Recognition of a Catovirus GIY-YIG domain protein by an antibody Fv

An asparagine, set between an isoleucine and a threonine in a short helical turn, lay where the two chains of the starting antibody met on their target. That target was a GIY-YIG endonuclease homologous superfamily domain-containing protein from Catovirus. All structures and binding changes described here were predicted by computation, and none was observed experimentally.

Target sequence: MENIIENQWSCYILKSLNPLYQNRTYVGSTNSVKRRIRQHNGNLTGGARATSIMRPNEFMCVLTGFPNKISALRCEWLLKHPNGTRKGNEKYSGIIGKINGVNYLLTQSEKWKLRSENCNIKIWIKEDLVGYLDINTFGNNIEVFLC

Starting Fv: VH: QVQLVQSGAEVKKPGSSVKVSCKASGGTFDDYAIGWVRQAPGQGLEWVGSVFPGNGAPNYARKFQGRVTITADKSSNIAYMELTSLRFEDTAVYYCARIDTSKGNDDDRDLGSYMDVWGQGTTVTVSS VL: QSALTQPPSASGSPGQSVTISCTGTYNVFTKYNLVSWYQQHAGKVPKLMIFEDSKRPSGVPDRFSGSKSGNTASLTVSGLQAEDEADYYCSSLAIRRNRIVFGGGTKLTVL

Structure prediction before any mutation:
Amino acid sequence: MENIIENQWSCYILKSLNPLYQNRTYVGSTNSVKRRIRQHNGNLTGGARATSIMRPNEFMCVLTGFPNKISALRCEWLLKHPNGTRKGNEKYSGIIGKINGVNYLLTQSEKWKLRSENCNIKIWIKEDLVGYLDINTFGNNIEVFLC
Amino acid sequence: QVQLVQSGAEVKKPGSSVKVSCKASGGTFDDYAIGWVRQAPGQGLEWVGSVFPGNGAPNYARKFQGRVTITADKSSNIAYMELTSLRFEDTAVYYCARIDTSKGNDDDRDLGSYMDVWGQGTTVTVSS
Amino acid sequence: QSALTQPPSASGSPGQSVTISCTGTYNVFTKYNLVSWYQQHAGKVPKLMIFEDSKRPSGVPDRFSGSKSGNTASLTVSGLQAEDEADYYCSSLAIRRNRIVFGGGTKLTVL
């Protein structure tokens, strides 16, 4: 994720590199992806309890280009609740499931107002996961970067 | 079996606009994307852009952004490409095509877009 | 400058095999990107000959075959016939902006 511009709000998905937690993921938001991964992996204070048990963590997918902090936080919430409810859904759990959640969020762009706000969203995703994005449905307002 | 039938040839002056239609016959667009490809005389195939009817998302090649509008109406099975501010170099045959976005069996990670059904082409000539 | 590079021409005698190459950049030829090939006779509509790297649509002779290795896709025409004289285009997806790209085309001449 070396090309992500710092001091801009992003919504991110971590995956565990720990063999005991191979399909465990975490969704969050930050204005500094470089600092945030260090916090989650214990190199800096301020990580999350959920990610400490599945260390080491790595970014699998990051969304950037939000107009403000509120938009990024809403993206985070929607990725945690892809059907708009508090109840989890197995379709949207785990590594592939979280990418399914990104696809759902992006195909519902009016629902979370991507197009109505003229956002140019950039998706930074691991090469081995890019095929799970529904890229063929994306318009000009979405760019995909391999990392 | 689906066929794509395009509107007839057009002769236009520089600075004007052209709107080409593409109608599905023998089937519907369903959730397939509709794309437009052009070919200037003696030249290769050039991507113009597409629209995905399900969410209306336009996707235009950078060269045409600002001058092209591509739409599709699922209810009528007609797609349109409008190109404005025409120049002499816009003289070309314009094809519509149905874009198959199917993933390969056994591996959901495959990325592909290919055009399985093509319209007959519409010649647009820009001359003064 | 296309993201997909093809030789401008290729030739062969009847009955021979000819291979047309298509070389892509990183953004086009990840190991998951699929390549398609189109044949176009002069004055005619392009026709899909190969999709998903190596699959043939119904009605395309099995003497047309496709493959991909690394950053290079190949279309091979075996048992070359006079009607194979045409332009051939490779195509794939440029992932960054969901854009379809074409190679510059290869004119195949049957000698």

Antibody residues are marked HC (heavy chain) or LC (light chain) and numbered sequentially along each chain, without a standard antibody scheme. Unmarked residues belong to the target.

At the outset, CDR-H3 reached the asparagine, Asn136, and covered Val130 to Tyr132. CDR-H2 followed Thr137 to Asn140, CDR-L3 met Ile135, Asn136 and the strand around Val144, and CDR-L1 lay beside Asp128. Each mutant was made from the best design so far, called the reference, and compared with it.

1. HC Phe52Leu was paired with LC Asn98Pro. The phenylalanine, in CDR-H2, had rested on Thr137, while the CDR-L3 asparagine had hydrogen-bonded to the backbone of Ile135 and Phe138. The substitutions were predicted to be about neutral for affinity, and the reference was retained. Leucine still met Thr137, proline lay against Ile135 and Phe138, and contacts appeared elsewhere, including LC Ile95 with Leu146. The added packing may have offset the lost hydrogen bonds.

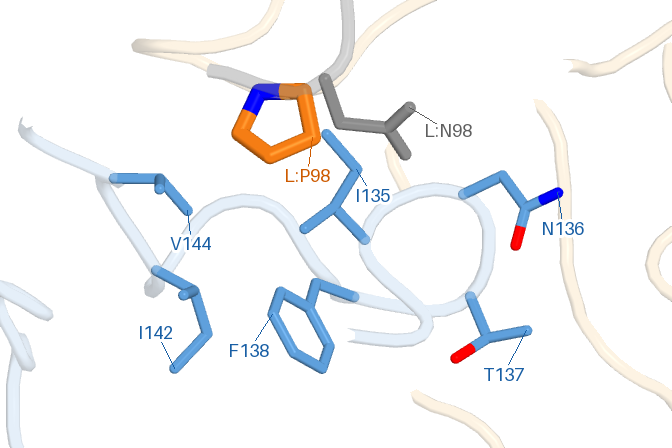
LC Asn98Pro beside Ile135, Asn136 and Phe138, with the old side chain gray, the new one orange and target residues blue. Dashes in these pictures mark polar contacts in a single prediction; the text counts only contacts that most of the models share.

2. LC Tyr32Leu was combined with LC Arg96Met. The CDR-L1 tyrosine had leaned on Asp128, and the CDR-L3 arginine had formed a salt bridge with Glu143, paired its backbone with Val144 and touched Phe145. Computed binding strength seemed lower than for the reference, and the mutant was set aside. It could not be placed reliably on the target. Methionine cannot form a salt bridge, a plausible cost, although removal of the aromatic ring may also have mattered.

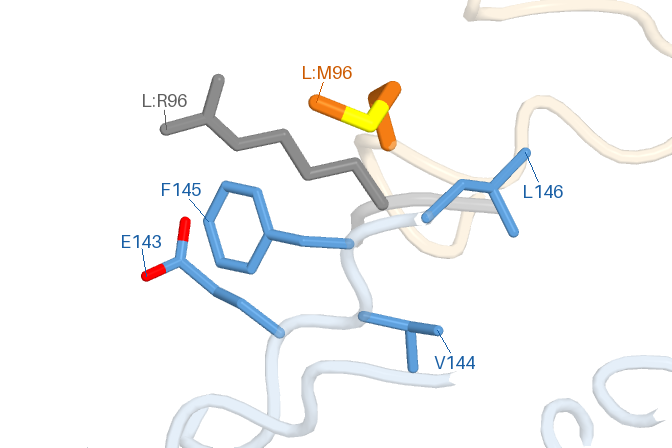
LC Arg96Met beside Glu143, Val144, Phe145 and Leu146.

3. HC Leu111Asp and LC Lys31Arg altered a CDR-H3 leucine that had covered Val130 and Gly131 and a CDR-L1 lysine that had only grazed Glu127. Predicted binding under this pair was severely impaired, and neither was kept. No dependable bound arrangement emerged. Placing a carboxylate against a nonpolar patch carries a desolvation penalty, which seemed the likelier cause, but the two effects were not separated.

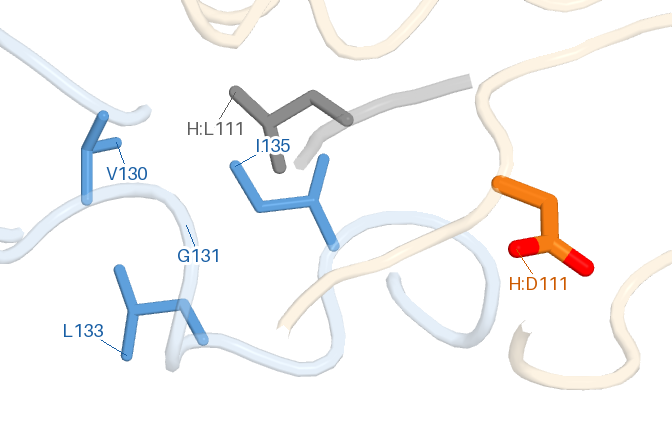
HC Leu111Asp laid onto the reference pose, near Val130, Gly131, Leu133 and Ile135.

4. CDR-H3 was changed by HC Thr101Gln and HC Asn105Thr. The original threonine had sat against Asn136, whereas the asparagine had made no lasting contact. What followed for modelled binding was a large enhancement, and this mutant became the reference. The glutamine hydrogen-bonded to the backbone of Leu133, Ile135 and Asn136 and nestled against Asp134 and Ile135, while HC Thr105 remained unengaged. Elsewhere, Asn136 gained contact with HC Ala33 and lost it with LC Asn98, and LC Ile95 reached Leu146. Glutamine offers a hydrogen-bond donor and acceptor at the end of a longer side chain, which probably suited the exposed main chain, though its partner substitution may have contributed.

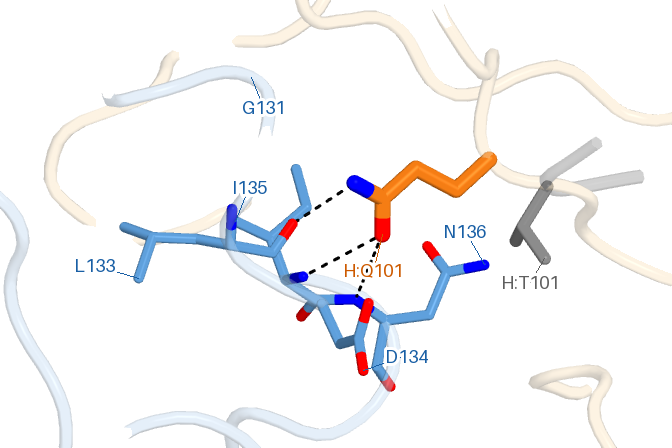
HC Thr101Gln among Leu133, Asp134, Ile135 and Asn136.

5. HC Ala33Gly removed a CDR-H1 methyl group at a position touching Asn136, and LC Lys31Arg again replaced the lysine at the fringe of Glu127. When it came to this pair, predicted binding got much worse, so the reference stood. The geometry of the complex was left uncertain. Glycine may have cost packing and loosened the loop, but the arginine, present also in mutant 3 and never tested alone, could not be excluded.

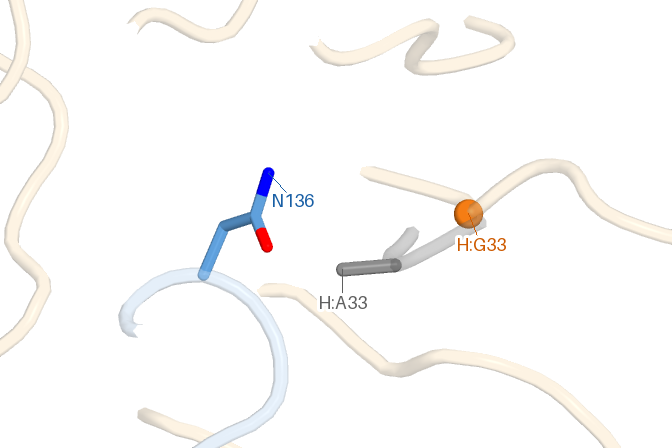
HC Ala33Gly next to Asn136.

6. HC Pro58Leu accompanied HC Arg109Tyr. The CDR-H2 proline had shared a main-chain hydrogen bond with Asn140. The CDR-H3 arginine had done likewise with Gly131, besides lying against Tyr132 and hydrogen-bonding to it. The substitutions greatly reduced predicted affinity and were dropped. New contacts could not be assigned with confidence. Main-chain bonds depend on loop shape, which the loss of proline's rigidity or the arrival of a bulky ring could have disturbed.

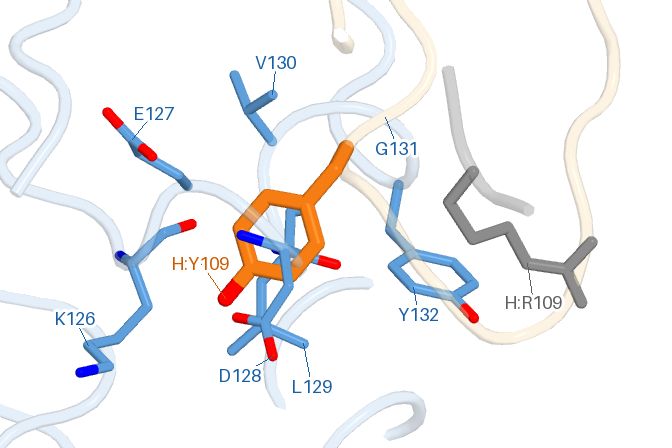
HC Arg109Tyr laid onto the reference pose, near Asp128, Gly131 and Tyr132.

7. HC Asn55Asp was joined by LC Tyr32Phe. The CDR-H2 asparagine had hydrogen-bonded to the Thr137 backbone, and the tyrosine had lain against Glu127 and Asp128. Modelled binding strength seemed far lower than for the reference, which stayed in place. No trustworthy pose was found. Both substitutions preserved shape but removed a side-chain hydrogen-bond donor, which may have mattered near backbone carbonyls and acidic groups. The added negative charge was another possible cost.

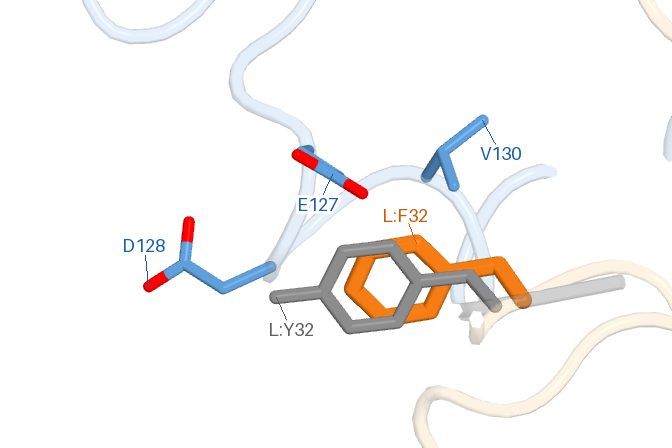
LC Tyr32Phe beside Glu127, Asp128 and Val130.

8. HC Ile99Asn and LC Thr30Tyr replaced a CDR-H3 isoleucine whose backbone had bonded to Asn136 and a CDR-L1 threonine that had brushed Leu146. Binding under these substitutions was predicted to be heavily impaired, and both were discarded. The model settled on no reliable complex. The old contacts did not readily explain the loss, although a polar residue might have unsettled the base of CDR-H3, or tyrosine might have crowded Leu146.

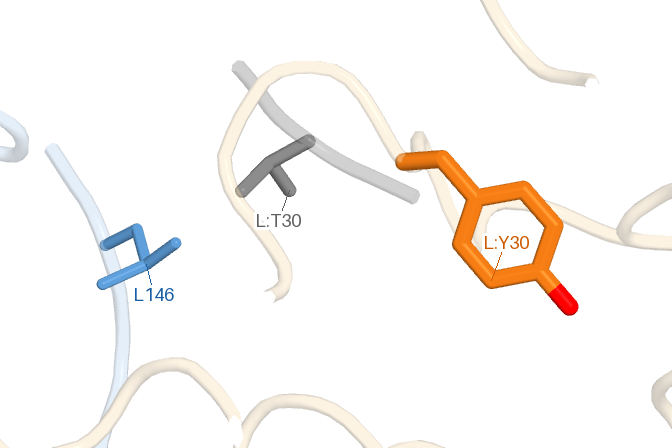
LC Thr30Tyr laid onto the reference pose, next to Leu146.

9. CDR-H2 was changed by HC Phe52Val and HC Ala57Pro. The phenylalanine had covered Asn136 and Thr137, and the alanine had skimmed Thr137 to Gly139. What followed for computed binding was a large impairment, leaving the reference unchanged. The mutant's placement was unresolved. Since leucine had been tolerated at HC position 52 in mutant 1, a ring seemed dispensable there. Valine may have been too short, or proline may have distorted the loop.

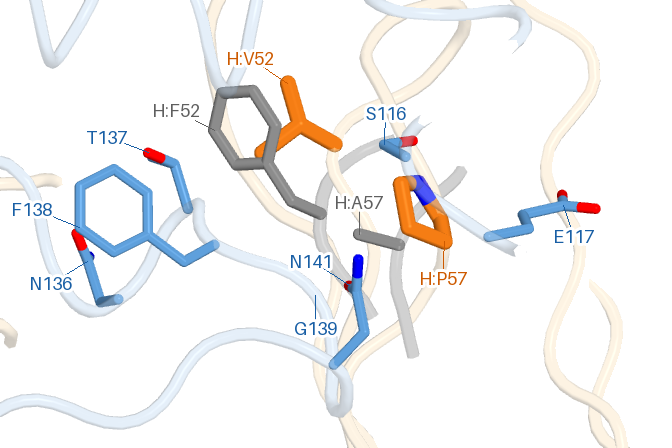
HC Phe52Val and HC Ala57Pro near Asn136, Thr137, Phe138 and Gly139.

10. HC Gly56Trp came with HC Gln101Tyr. The CDR-H2 glycine had lacked a persistent partner, while the glutamine had bonded to the backbone of Leu133, Ile135 and Asn136. With this pair, binding was expected to get much worse, and neither was carried forward. No convincing interface was obtained. Tyrosine probably could not reproduce the amide's hydrogen bonds, and tryptophan may have strained a turn suited to glycine.

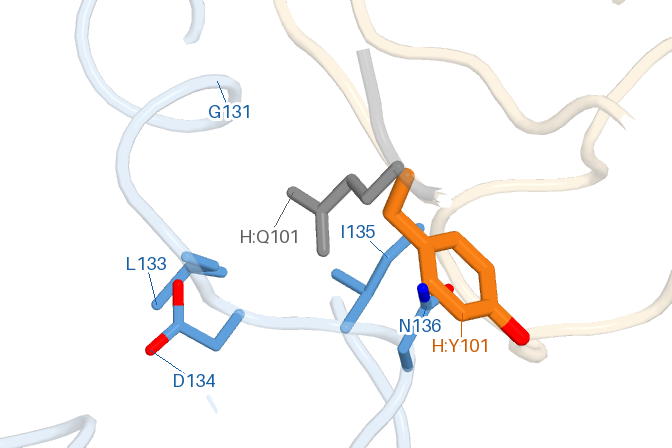
HC Gln101Tyr laid onto the reference pose, among Leu133, Asp134, Ile135 and Asn136.

11. HC Ile99Val was paired with LC Tyr32His. The isoleucine had bonded through its backbone to Asn136, and the tyrosine had rested on Glu127 and Asp128. The substitutions enhanced predicted affinity, giving a new reference. Both new residues kept the same contacts, which therefore did not explain the gain. Valine retained the branched, nonpolar character that asparagine had lacked, and histidine, unlike leucine or phenylalanine, kept a polar group beside the acidic pair. Either might also have fitted better for being smaller than the original.

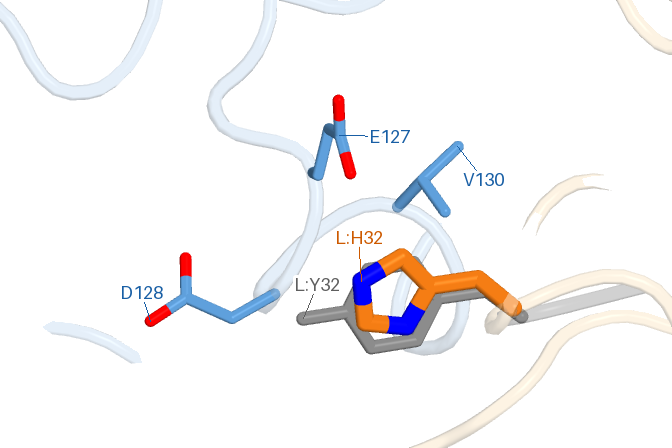
LC Tyr32His beside Glu127, Asp128 and Val130.

12. HC Asn59Ile was combined with HC Asp108Arg. The CDR-H2 asparagine had hydrogen-bonded to the Phe138 backbone and touched Gly139, while the CDR-H3 aspartate had sat near the like charge of Asp128. Predicted binding strength appeared far below that of the reference, which was retained. The new contacts remained undefined. Charge reversal could in principle have relieved repulsion, but isoleucine has no side-chain donor for the Phe138 backbone, and that loss may have dominated.

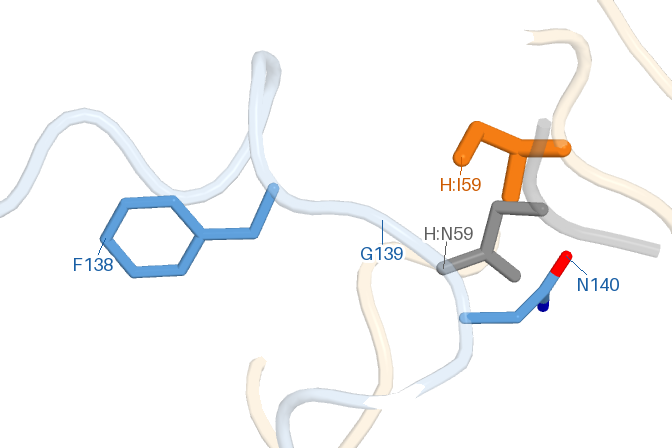
HC Asn59Ile beside Phe138, Gly139 and Asn140.

13. HC Gly104Ala and HC Leu111Phe both fell in CDR-H3. The glycine had held no stable contact, and the leucine had touched Val130, Gly131 and Ile135. Computed binding under this pair was improved, and the mutant became the reference. Alanine formed a main-chain hydrogen bond with Gly131 and fitted against Gly131 and Tyr132, while phenylalanine covered Val130 and Gly131. HC Lys103 and HC Thr105 also engaged Tyr132, and HC Gln101 shifted its packing from Ile135 to Asn136. In exchange, HC Arg109 lost its backbone bond to Gly131, and HC Phe52 left Asn136. The loop seemed to have resettled, perhaps stiffened by alanine or repositioned by the larger ring.

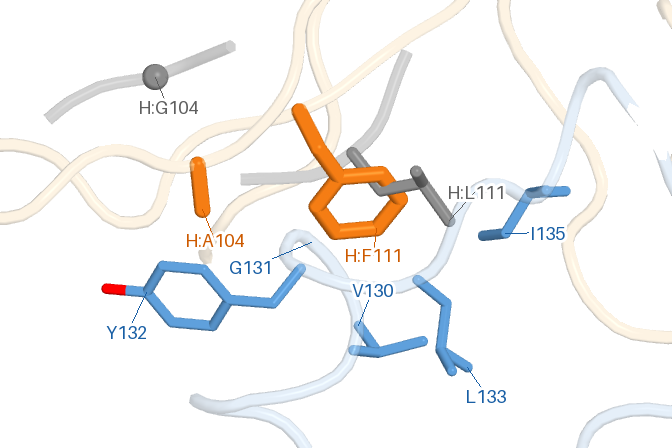
HC Gly104Ala and HC Leu111Phe around Val130, Gly131, Tyr132 and Ile135.

14. The binder was changed by HC Asp100Val and LC Arg99Asn. The CDR-H3 aspartate had scarcely reached Asn136, and the CDR-L3 arginine had no regular partner on the target. What followed for predicted binding was essentially no net effect, so the reference was kept. Neither new residue engaged the target consistently. HC Phe52 regained Asn136 and HC Gln101 regained its packing against Ile135, but HC Val99 lost its backbone bond to Asn136, and these shifts may have cancelled.

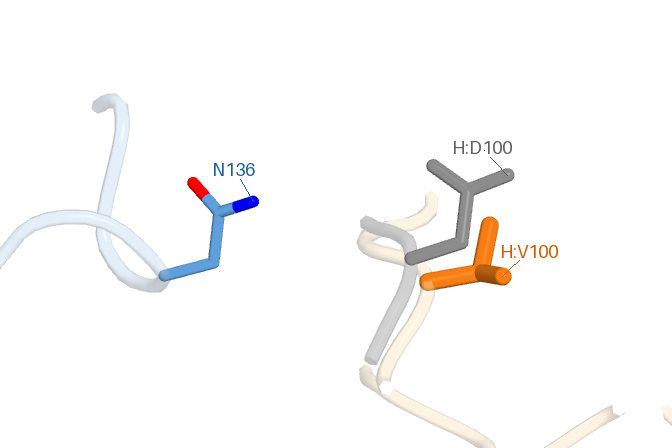
HC Asp100Val next to Asn136.

The best design overall was mutant 13, which had a confidently modelled interface and was predicted to bind far better than the starting Fv. It carried HC Ile99Val, HC Thr101Gln, HC Gly104Ala, HC Asn105Thr, HC Leu111Phe and LC Tyr32His.

Final Fv: VH: QVQLVQSGAEVKKPGSSVKVSCKASGGTFDDYAIGWVRQAPGQGLEWVGSVFPGNGAPNYARKFQGRVTITADKSSNIAYMELTSLRFEDTAVYYCARVDQSKATDDDRDFGSYMDVWGQGTTVTVSS VL: QSALTQPPSASGSPGQSVTISCTGTYNVFTKHNLVSWYQQHAGKVPKLMIFEDSKRPSGVPDRFSGSKSGNTASLTVSGLQAEDEADYYCSSLAIRRNRIVFGGGTKLTVL

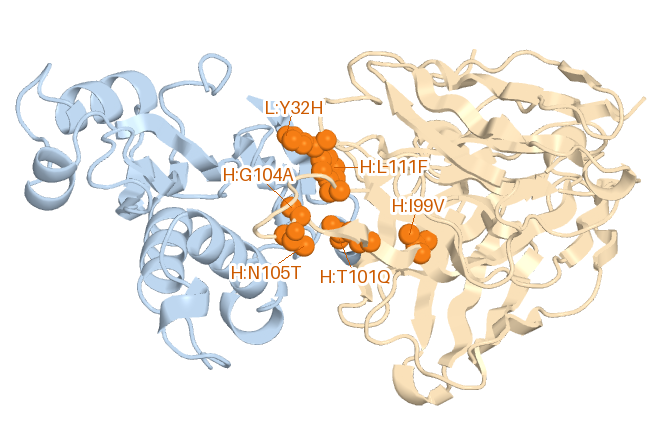
The whole final complex, with the target pale blue, the binder pale orange and the side chains that differ from the start as orange spheres.

Taken together, the predictions favored a binder that satisfied the target's exposed backbone from Gly131 to Asn140, although paired substitutions made each positional preference an inference. Amide side chains served well at HC Gln101, HC Asn55 and HC Asn59. Around Val130 to Tyr132, the favored combination was a small residue at HC Ala104, a large nonpolar one at HC Phe111 and a long cationic one at HC Arg109. HC position 52 accepted phenylalanine or leucine against Thr137, and HC position 99 suited a branched aliphatic residue. On the light chain, the predictions favored a polar ring at LC position 32, near Glu127 and Asp128, and retention of LC Arg96 opposite Glu143. They disfavored pairs that put charge on the Val130 patch, removed the heavy-chain amides, trimmed HC Ala33 or introduced bulky aromatics at HC position 56 or LC position 30.